# Fitting an antibody to dihydroneopterin aldolase

How does an antibody hold a surface where greasy side chains, charged groups and exposed backbone lie side by side? This site on dihydroneopterin aldolase from Alphaproteobacteria spreads all three across helices, strands and loops. Covering nonpolar surface releases water, but any polar group buried along with it needs a new partner.

Target sequence: MKTGNALRISEIPHSGIHFEEMTVSLRDHVLSAMIGIHDHEQLAEQRIRVNLELSRLCPVTDHEPERNTFGIDSLADLVEAIVGEGHTNLVESLAEKIAACCLDIPLSKSVRVRVEKLDIIEDAASVGIEIERRNEMEMTQ

Starting antibody Fv: VH: EVQLVESGGGLVQPGGSLRLSCAASGFTIEDYSMSWVRQAPGKGLEWVSVIYPKGLIYYADSVKGRFTISRHNSKNTLYLQMNSLRAEDTAVYYCARGGNNFYVWGQGTTVTVSS VL: DIVMTQSPSFLSASVGDRVTITCRASQGIYDVLAWYQQKPGKAPKLLIYAAPLLQSGVPSRFSGSGSGTEFTLTISSLQPEDFATYYCQQLMFFAKYTFGQGTKLEIK

Here is the predicted structure of the unmutated complex.
């Protein structure tokens, strides 16, 4: 069973509220991180690049057709906070932490996270991992 | 069916230690972010600490360095180890599931720090 | 850190009244704000998440609105069971799930 908070759709009044799915993206966010090298526990500071796509349900009302506002800047802050926690092991672990925290944001459906090491010597432009995680949809009467 | 039950509260002297437990049922604690939230007598709610499914941990500044959040996955139990307790730590301590959205709460356990 | 400030801190009202409680964030938090109700001796109960959305089982007399830095909780016609303390909480900034100081709603 994968990591997951259940996304629960509560009972919603029919007073002109409906949901639209929106994707919030953070692209090519570069920062420094302490990342494990190979299989042993050596850590070295390396530049990483993070890409996020978070799919959310956004409530829309006839009365407020252009709402605000969802946390684009906050995704960058979230990534910076996770990386700044320090003592990060592998890019896989970092990607999983980012995904788990994104799925805790209210109304989140799914997140795609790509984390790439940029300071790879010789063999590739970058090496990384991409994961997708989702909340399960539940309807409660 | 989903339930959180805190225990381990009590009276303790300043400088002492106490360990709180939160037993979870109806879900696997490892799969969710879990938090401690406290409420001093007559005061509002104060977030204390969170542990995320992949092991990321954060603390409020007021408890950092003195409190340790942890979980024991096979026991399905969340813990809060509280050291160097102070009078201002006196509160009801709640366990809550969902770091960003405190959807399920326990009933709380009372910690009193007094001479 | 984001400071959440509620107003008023104390409110006295009668059954049937319409009341409004305001919560202000020191920085923008978009629509990611929750409201809780707490009765004496009980754990808090989630009423509203993501600003306008009611939690399952919450009566429709409760409504939330707002975005950015200013948010309101409105109870359209107070019932006897609505006298409680109400808290807002920002849910956007990771690891800093700060609460407002609370609004105590008492019967007049």
């Amino acid at each position: 069973m994968k990591t997951g908070n259940a996304l629960r759709i509560s009972e919603i009044p029919h007073s002109g509220i409906h949901f639209e799915e929106m994707t919030v993206s953070l692209r090519d966010h570069v920062l420094s991180a302490m990342i494990g090298i190979h299989d042993h526990e050596q850590l070295a500071e390396q530049r990483i690049r993070v890409n996020l796509e978070l799919s959310r349900l956004c409530p829309v009302t006839d009365h407020e057709p252009e709402r605000n506002t969802f946390g684009i800047d906050s995704l960058a802050d979230l990534v910076e906070a996770i990386v700044g926690e320090g003592h990060t092991n592998l890019v896989e672990s970092l990607a999983e932490k980012i995904a788990a925290c994104c799925l805790d944001i209210p109304l989140s459906k799914s997140v795609r996270v790509r984390v790439e090491k940029l300071d790879i010597i010789e063999d590739a432009a970058s090496v990384g991992i991409e994961i997708e995680r989702r909340n399960e949809m539940e309807m409660t009467q | 069916e989903v339930q959180l039950v805190e225990s381990g509260g009590g009276l303790v002297q300043p400088g002492g230690s106490l360990r709180l437990s939160c037993a979870a049922s109806g879900f696997t604690i490892e799969d969710y972010s879990m938090s401690w939230v406290r409420q001093a007598p007559g005061k509002g709610l104060e977030w204390v600490s969170v542990i995320y499914p992949k092991g990321l941990i954060y603390y409020a500044d007021s408890v950092k360095g003195r409190f340790t959040i942890s979980r024991h996955n096979s026991k399905n139990t969340l813990y809060l180890q509280m050291n160097s307790l102070r009078a201002e730590d006196t509160a009801v301590y709640y366990c809550a599931r969902g770091g960003n959205n405190f959807y399920v709460w326990g009933q709380g356990t009372t910690v009193t720090v007094s001479s | 850190d984001i400071v959440m400030t509620q107003s008023p801190s104390f409110l006295s009202a009668s059954v049937g009244d319409r009341v409004t409680i305001t919560c202000r964030a020191s920085q923008g938090i978009y629509d990611v704000l929750a409201w809780y109700q707490q009765k004496p001796g009980k754990a808090p109960k989630l009423l509203i998440y993501a600003a306008p959305l009611l939690q399952s089982g919450v009566p429709s007399r409760f409504s939330g609105s707002g975005s950015g830095t200013e948010f309101t909780l409105t109870i359209s016609s107070l019932q006897p069971e609505d006298f409680a303390t109400y808290y807002c909480q920002q849910l956007m900034f990771f690891a800093k799930y700060t609460f407002g100081q609370g609004t105590k709603l008492e019967i007049k």

Every structure and binding effect here comes from computation, and none is an experimental result. Binder residues are marked HC for heavy chain or LC for light chain, and unmarked residues are the target's. Numbering runs sequentially along each chain.

## HC Tyr52Arg, LC Tyr30Ala and LC Asp31Asn

What happens when CDR-H2 trades a ring for a positive charge while CDR-L1 sheds a ring and an acid? The combination is predicted to be strongly deleterious. Originally, HC Tyr52 rests against Cys101 and Asp104, LC Tyr30 covers Thr69, Phe70 and Gly71, and LC Asp31 forms a salt bridge with Arg56. The mutant cannot be placed reliably, so the damage cannot be traced.

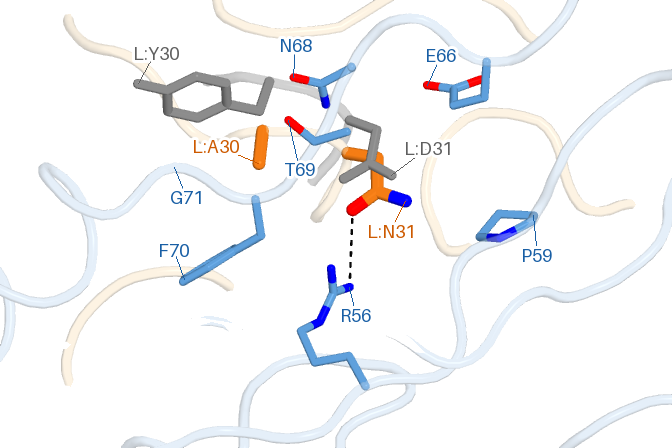
LC Tyr30Ala and LC Asp31Asn, with old side chains gray and new ones orange, near target residues including Arg56 and Phe70 in blue. Each close-up shows one of several predicted models, with close polar atoms joined by dashes; the text counts only contacts that most of the models share.

## LC Asp31Glu

Can this CDR-L1 acid grow by one carbon? Against the starting design, the edit is predicted to be strongly deleterious. Aspartate pairs with Arg56, whereas glutamate yields no dependable binding arrangement. Since the charge is unchanged, reach and geometry probably matter.

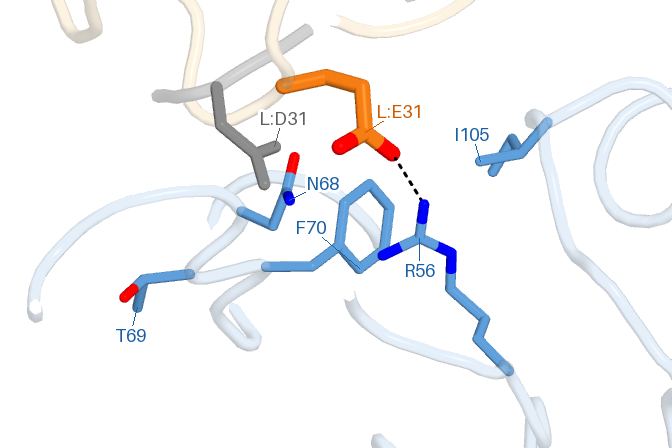
LC Asp31Glu beside Arg56, Phe70 and Ile105.

## HC Leu56Lys

What about lysine for leucine in CDR-H2? A strongly deleterious effect is predicted. Leucine leans on Ile82, and the mutant's placement is uncertain. A charged tip may be costly beside this nonpolar helix residue.

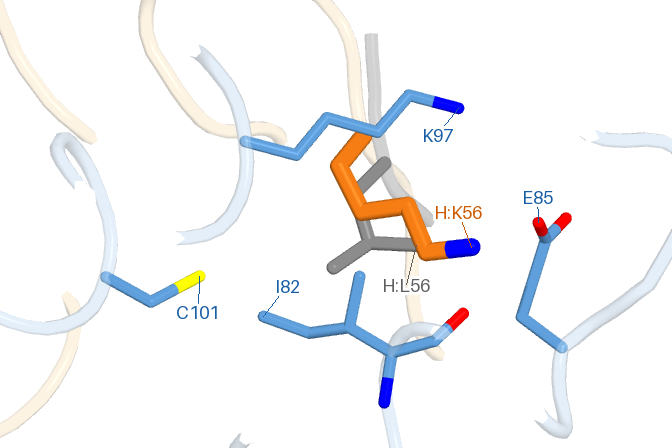
HC Leu56Lys, laid onto the earlier design's pose, near Ile82, Glu85 and Lys97.

## HC Pro53Gly

How does CDR-H2 respond to a more flexible backbone? The edit is predicted to be deleterious. Proline touches Thr3, but glycine finds no lasting partner, and LC Ser67 stops packing against Asn68. The proline ring plausibly supplies both contact surface and loop shape.

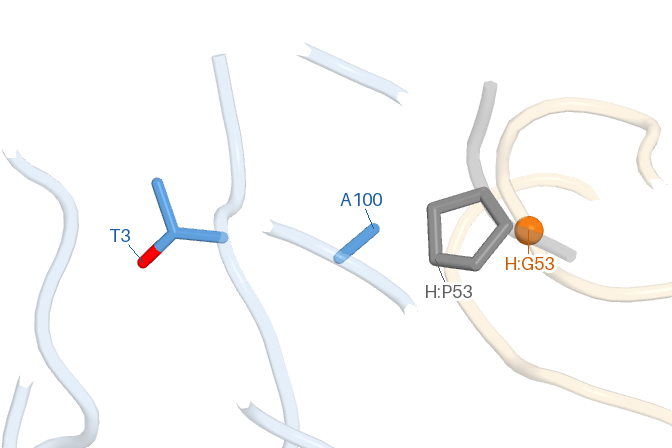
HC Pro53Gly with Thr3 and Ala100.

## HC Tyr52His

Would a smaller, more polar ring suit CDR-H2? Histidine is predicted to be deleterious, leaving the start as the best design so far. Tyrosine covers Cys101 and Asp104, while histidine only grazes Asp104. Elsewhere, HC Arg97 gains a salt bridge with Glu138, but HC Asp31 approaches the like-charged Glu136. Lost packing is a likely cost.

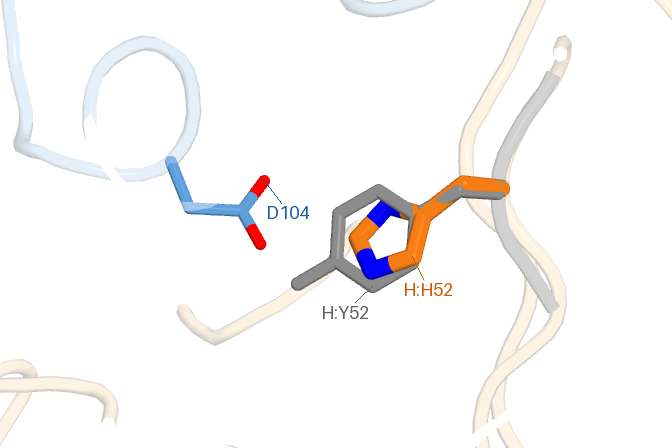
HC Tyr52His beside Asp104, with the old binder laid onto the new pose.

## HC Asp31Thr, HC Tyr103Phe and LC Phe94Met

Suppose CDR-H1 loses a charge, CDR-H3 a hydroxyl and CDR-L3 a ring? Together these edits are predicted to be beneficial, and all are carried forward.

HC Asp31 only brushed the target's N-terminal loop, whereas threonine hydrogen bonds to Asn5 through its own backbone. LC Met94 rests on Ala81, where phenylalanine met Ile82 and Cys101. HC position 103 has no stable contact either way. The pose shifts, adding hydrogen bonds from HC Tyr32 to Ala6, HC Ser33 to Asp104 and LC Tyr49 to Ser10. These may explain the gain, but no single edit can claim it.

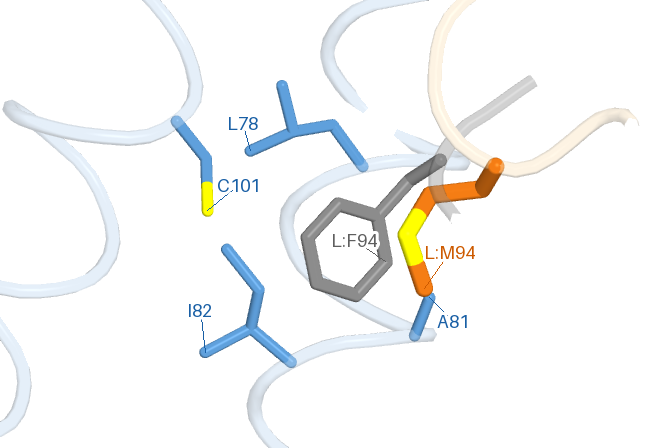
LC Phe94Met among Leu78, Ala81, Ile82 and Cys101.

## LC Tyr30Leu

Does this CDR-L1 position need an aromatic ring? Relative to the best design so far, leucine is predicted to be neutral, and it is not adopted. It keeps tyrosine's contacts with Thr69, Phe70 and Gly71, exchanges Asn68 for Val24 and Arg56, and bonds backbone to backbone with Phe70. Hydrogen bonds lost in CDR-H1 may offset these gains.

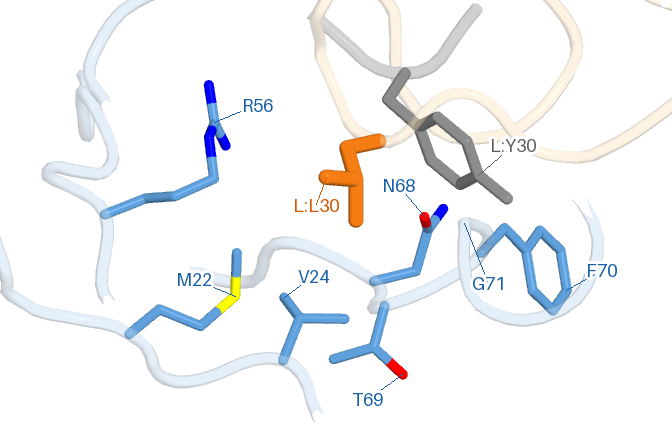
LC Tyr30Leu with Val24, Arg56 and the loop from Asn68 to Gly71.

## HC Asn100Asp

What if an amide in CDR-H3 becomes an acid of similar shape? This is predicted to be strongly deleterious. Asparagine hydrogen bonds with Asn5 and the backbones of Ala6 and Asp104, and lies against Pro106. Aspartate merely skims Arg8. Its side chain cannot donate hydrogen bonds, and its charge may be unwelcome near Asp104.

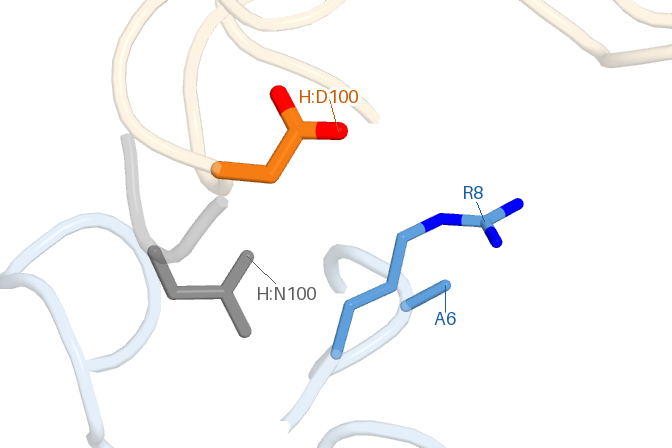
HC Asn100Asp near Ala6 and Arg8, with the old binder laid onto the new pose.

## HC Thr31Asp, HC Lys54Arg and HC Leu56Thr

How does restoring the CDR-H1 acid combine with arginine and threonine in CDR-H2? The predicted effect is strongly deleterious. In a shifted pose, HC Asp31 pairs with Lys2 instead of bonding to Asn5. HC Arg54 leaves lysine's partners, Lys97 and Ala100, for a salt bridge with Glu96, close to the positive Arg133. HC Thr56 meets Lys97 rather than Ile82 and Glu85. The new salt bridges apparently cannot repay the lost packing and hydrogen bonds.

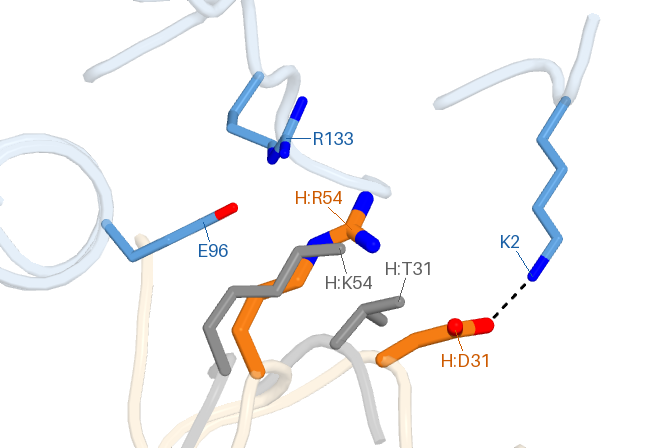
HC Lys54Arg and HC Thr31Asp with Lys2, Glu96 and Arg133, the old binder laid onto the new pose.

## HC Ser33Asp, LC Leu53Val and LC Leu54Asn

What comes of adding an acid to CDR-H1 and replacing neighbouring leucines in CDR-L2? The set is predicted to be deleterious. The pose moves, and HC position 33 swaps its hydrogen bonds to Asp104 for bonds to Asn5, while bringing a negative charge near Asp104. LC Val53 keeps Phe19 and Pro59 but loses Ile17. LC Asn54 settles against His14, which leucine hardly reached. Repulsion and thinner packing could both contribute.

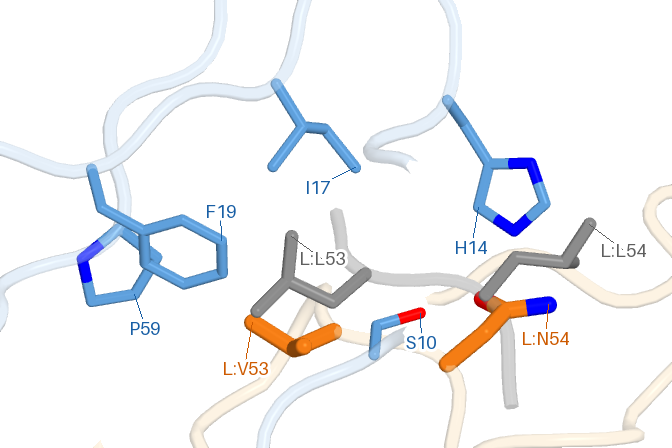
LC Leu53Val and LC Leu54Asn near His14, Ile17, Phe19 and Pro59.

## HC Leu56Tyr, LC Ala50Glu and LC Leu53Ile

Is there room for a ring in CDR-H2, with an acid and a differently branched side chain in CDR-L2? These edits are predicted to be strongly deleterious. Beforehand, HC Leu56 contacts Ile82 and Glu85, LC Ala50 touches Leu107, and LC Leu53 covers Ile17, Phe19 and Pro59. No trustworthy pose emerges afterwards, so a charge crowded against Leu107 is only one possible cause.

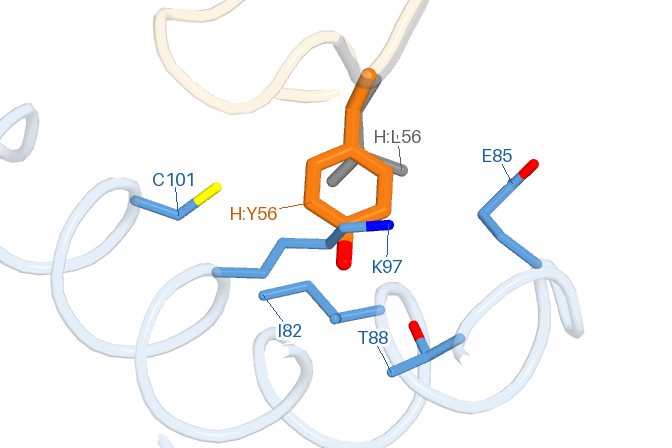
HC Leu56Tyr, laid onto the earlier design's pose, near Ile82, Glu85 and Lys97.

## HC Tyr52Phe, LC Tyr49Asp and LC Phe93Met

What follows from editing aromatics in CDR-H2, the LC framework and CDR-L3 together? The result is predicted to be strongly deleterious. HC Phe52 packs against Ala100 and Asp104, where tyrosine's contact had become slight. However, LC Asp49 loses the hydrogen bond to Ser10's backbone, LC Met93 gives up Leu78 and Cys101, and CDR-H1 sheds hydrogen bonds. The losses seem to dominate.

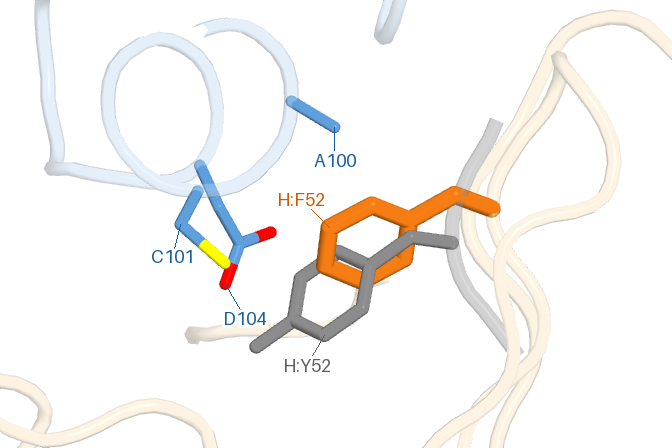
HC Tyr52Phe with Ala100, Cys101 and Asp104, the old binder laid onto the new pose.

## HC Leu56Ile, LC Leu53Arg and LC Phe93Leu

How do nonpolar swaps in CDR-H2 and CDR-L3 fare alongside arginine in CDR-L2? They are jointly predicted to be strongly deleterious. The original residues cover nonpolar surface around Ile82, Phe19 and Leu78, respectively, and the mutant has no convincing placement. Arginine looks ill suited to the Phe19 patch, though its effect is not isolated.

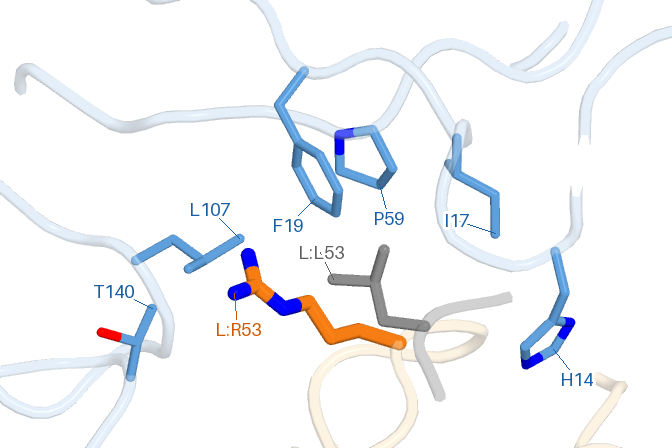
LC Leu53Arg among Ile17, Phe19, Pro59 and Leu107.

## HC Tyr58Phe

Does one hydroxyl in CDR-H2 matter? Removing it is predicted to be beneficial, and this mutant becomes the best design so far. Tyrosine bonded to Ala81's backbone at the start, but by now scarcely reaches that residue. Phenylalanine lies against Ala81, Ile82 and Glu85, perhaps because the ring can settle without a polar tip to satisfy. HC Thr31 and HC Tyr52 also gain packing, although CDR-H1 loses some hydrogen bonds.

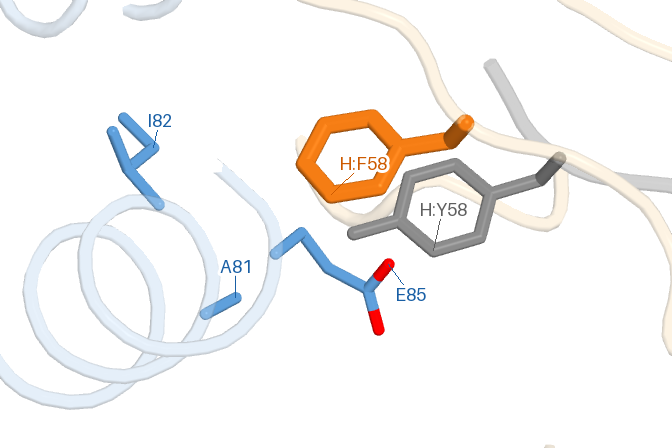
HC Tyr58Phe beside Ala81, Ile82 and Glu85.

## HC Tyr52His alongside HC Phe58

Does histidine behave differently in this altered CDR-H2? It is again predicted to be deleterious, so tyrosine stays. Histidine keeps Cys101 but loses Asp104. In both backgrounds, the smaller ring seems to cover too little of the helix.

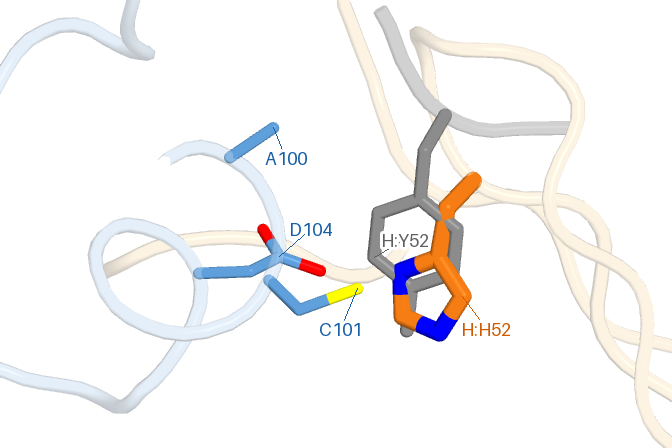
HC Tyr52His with Ala100, Cys101 and Asp104.

## HC Thr31Asp, LC Tyr30Ser and LC Val32Phe

What if CDR-L1's ring moves along the loop while CDR-H1 regains its acid? The combination is predicted to be neutral and is not kept. HC Asp31 loses threonine's hydrogen bonds to Gly4, and LC Ser30 releases Thr69, Phe70, Gly71 and Ser74. LC Phe32 reaches Arg56, Phe70 and Ile105, where valine touched Pro106. That ring may compensate, as may new bonds between HC Asn100 and Asp104.

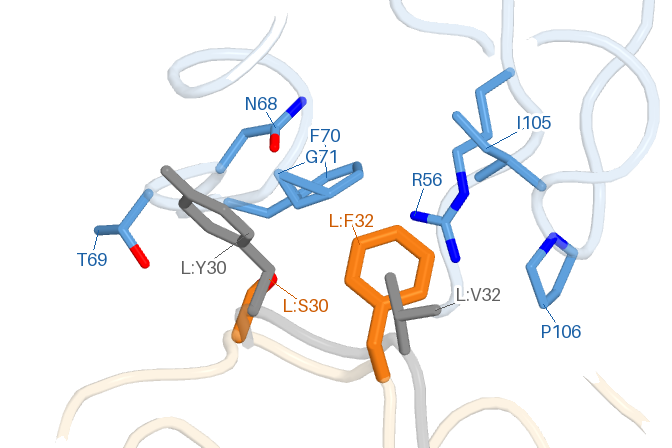
LC Tyr30Ser and LC Val32Phe near Arg56, Phe70, Ile105 and Pro106.

## HC Asp31Thr, HC Tyr58Phe, HC Tyr103Phe and LC Phe94Met

The best design overall carries these four edits. Together they are predicted to be strongly beneficial relative to the start, with moderate confidence in the modelled interface.

Final sequence: VH: EVQLVESGGGLVQPGGSLRLSCAASGFTIETYSMSWVRQAPGKGLEWVSVIYPKGLIFYADSVKGRFTISRHNSKNTLYLQMNSLRAEDTAVYYCARGGNNFFVWGQGTTVTVSS VL: DIVMTQSPSFLSASVGDRVTITCRASQGIYDVLAWYQQKPGKAPKLLIYAAPLLQSGVPSRFSGSGSGTEFTLTISSLQPEDFATYYCQQLMFMAKYTFGQGTKLEIK

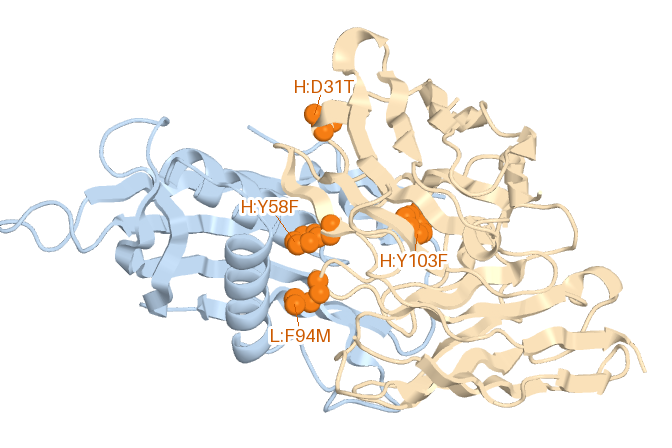
The whole final complex, with the target pale blue, the binder pale orange and side chains that differ from the start as orange spheres.

What, then, does this target want? Along its helices, the predictions favor nonpolar coverage: HC Phe58 and HC Leu56 around Ile82, and a large ring at HC 52 over Cys101 and Asp104. They also favor keeping LC Ala50, LC Leu53 and LC Phe93 on their nonpolar patches, although that evidence comes only from combined edits. LC position 30 is more forgiving, accepting leucine beside Phe70.

Among polar contacts, the predictions favor a precise fit: short, acidic LC Asp31 opposite Arg56, and uncharged hydrogen bond donors near Asp104, namely HC Asn100 and probably HC Ser33. They argue against acids near Asp104, lysine at HC 56, histidine at HC 52, glycine in place of HC Pro53, and giving up established packing for new salt bridges.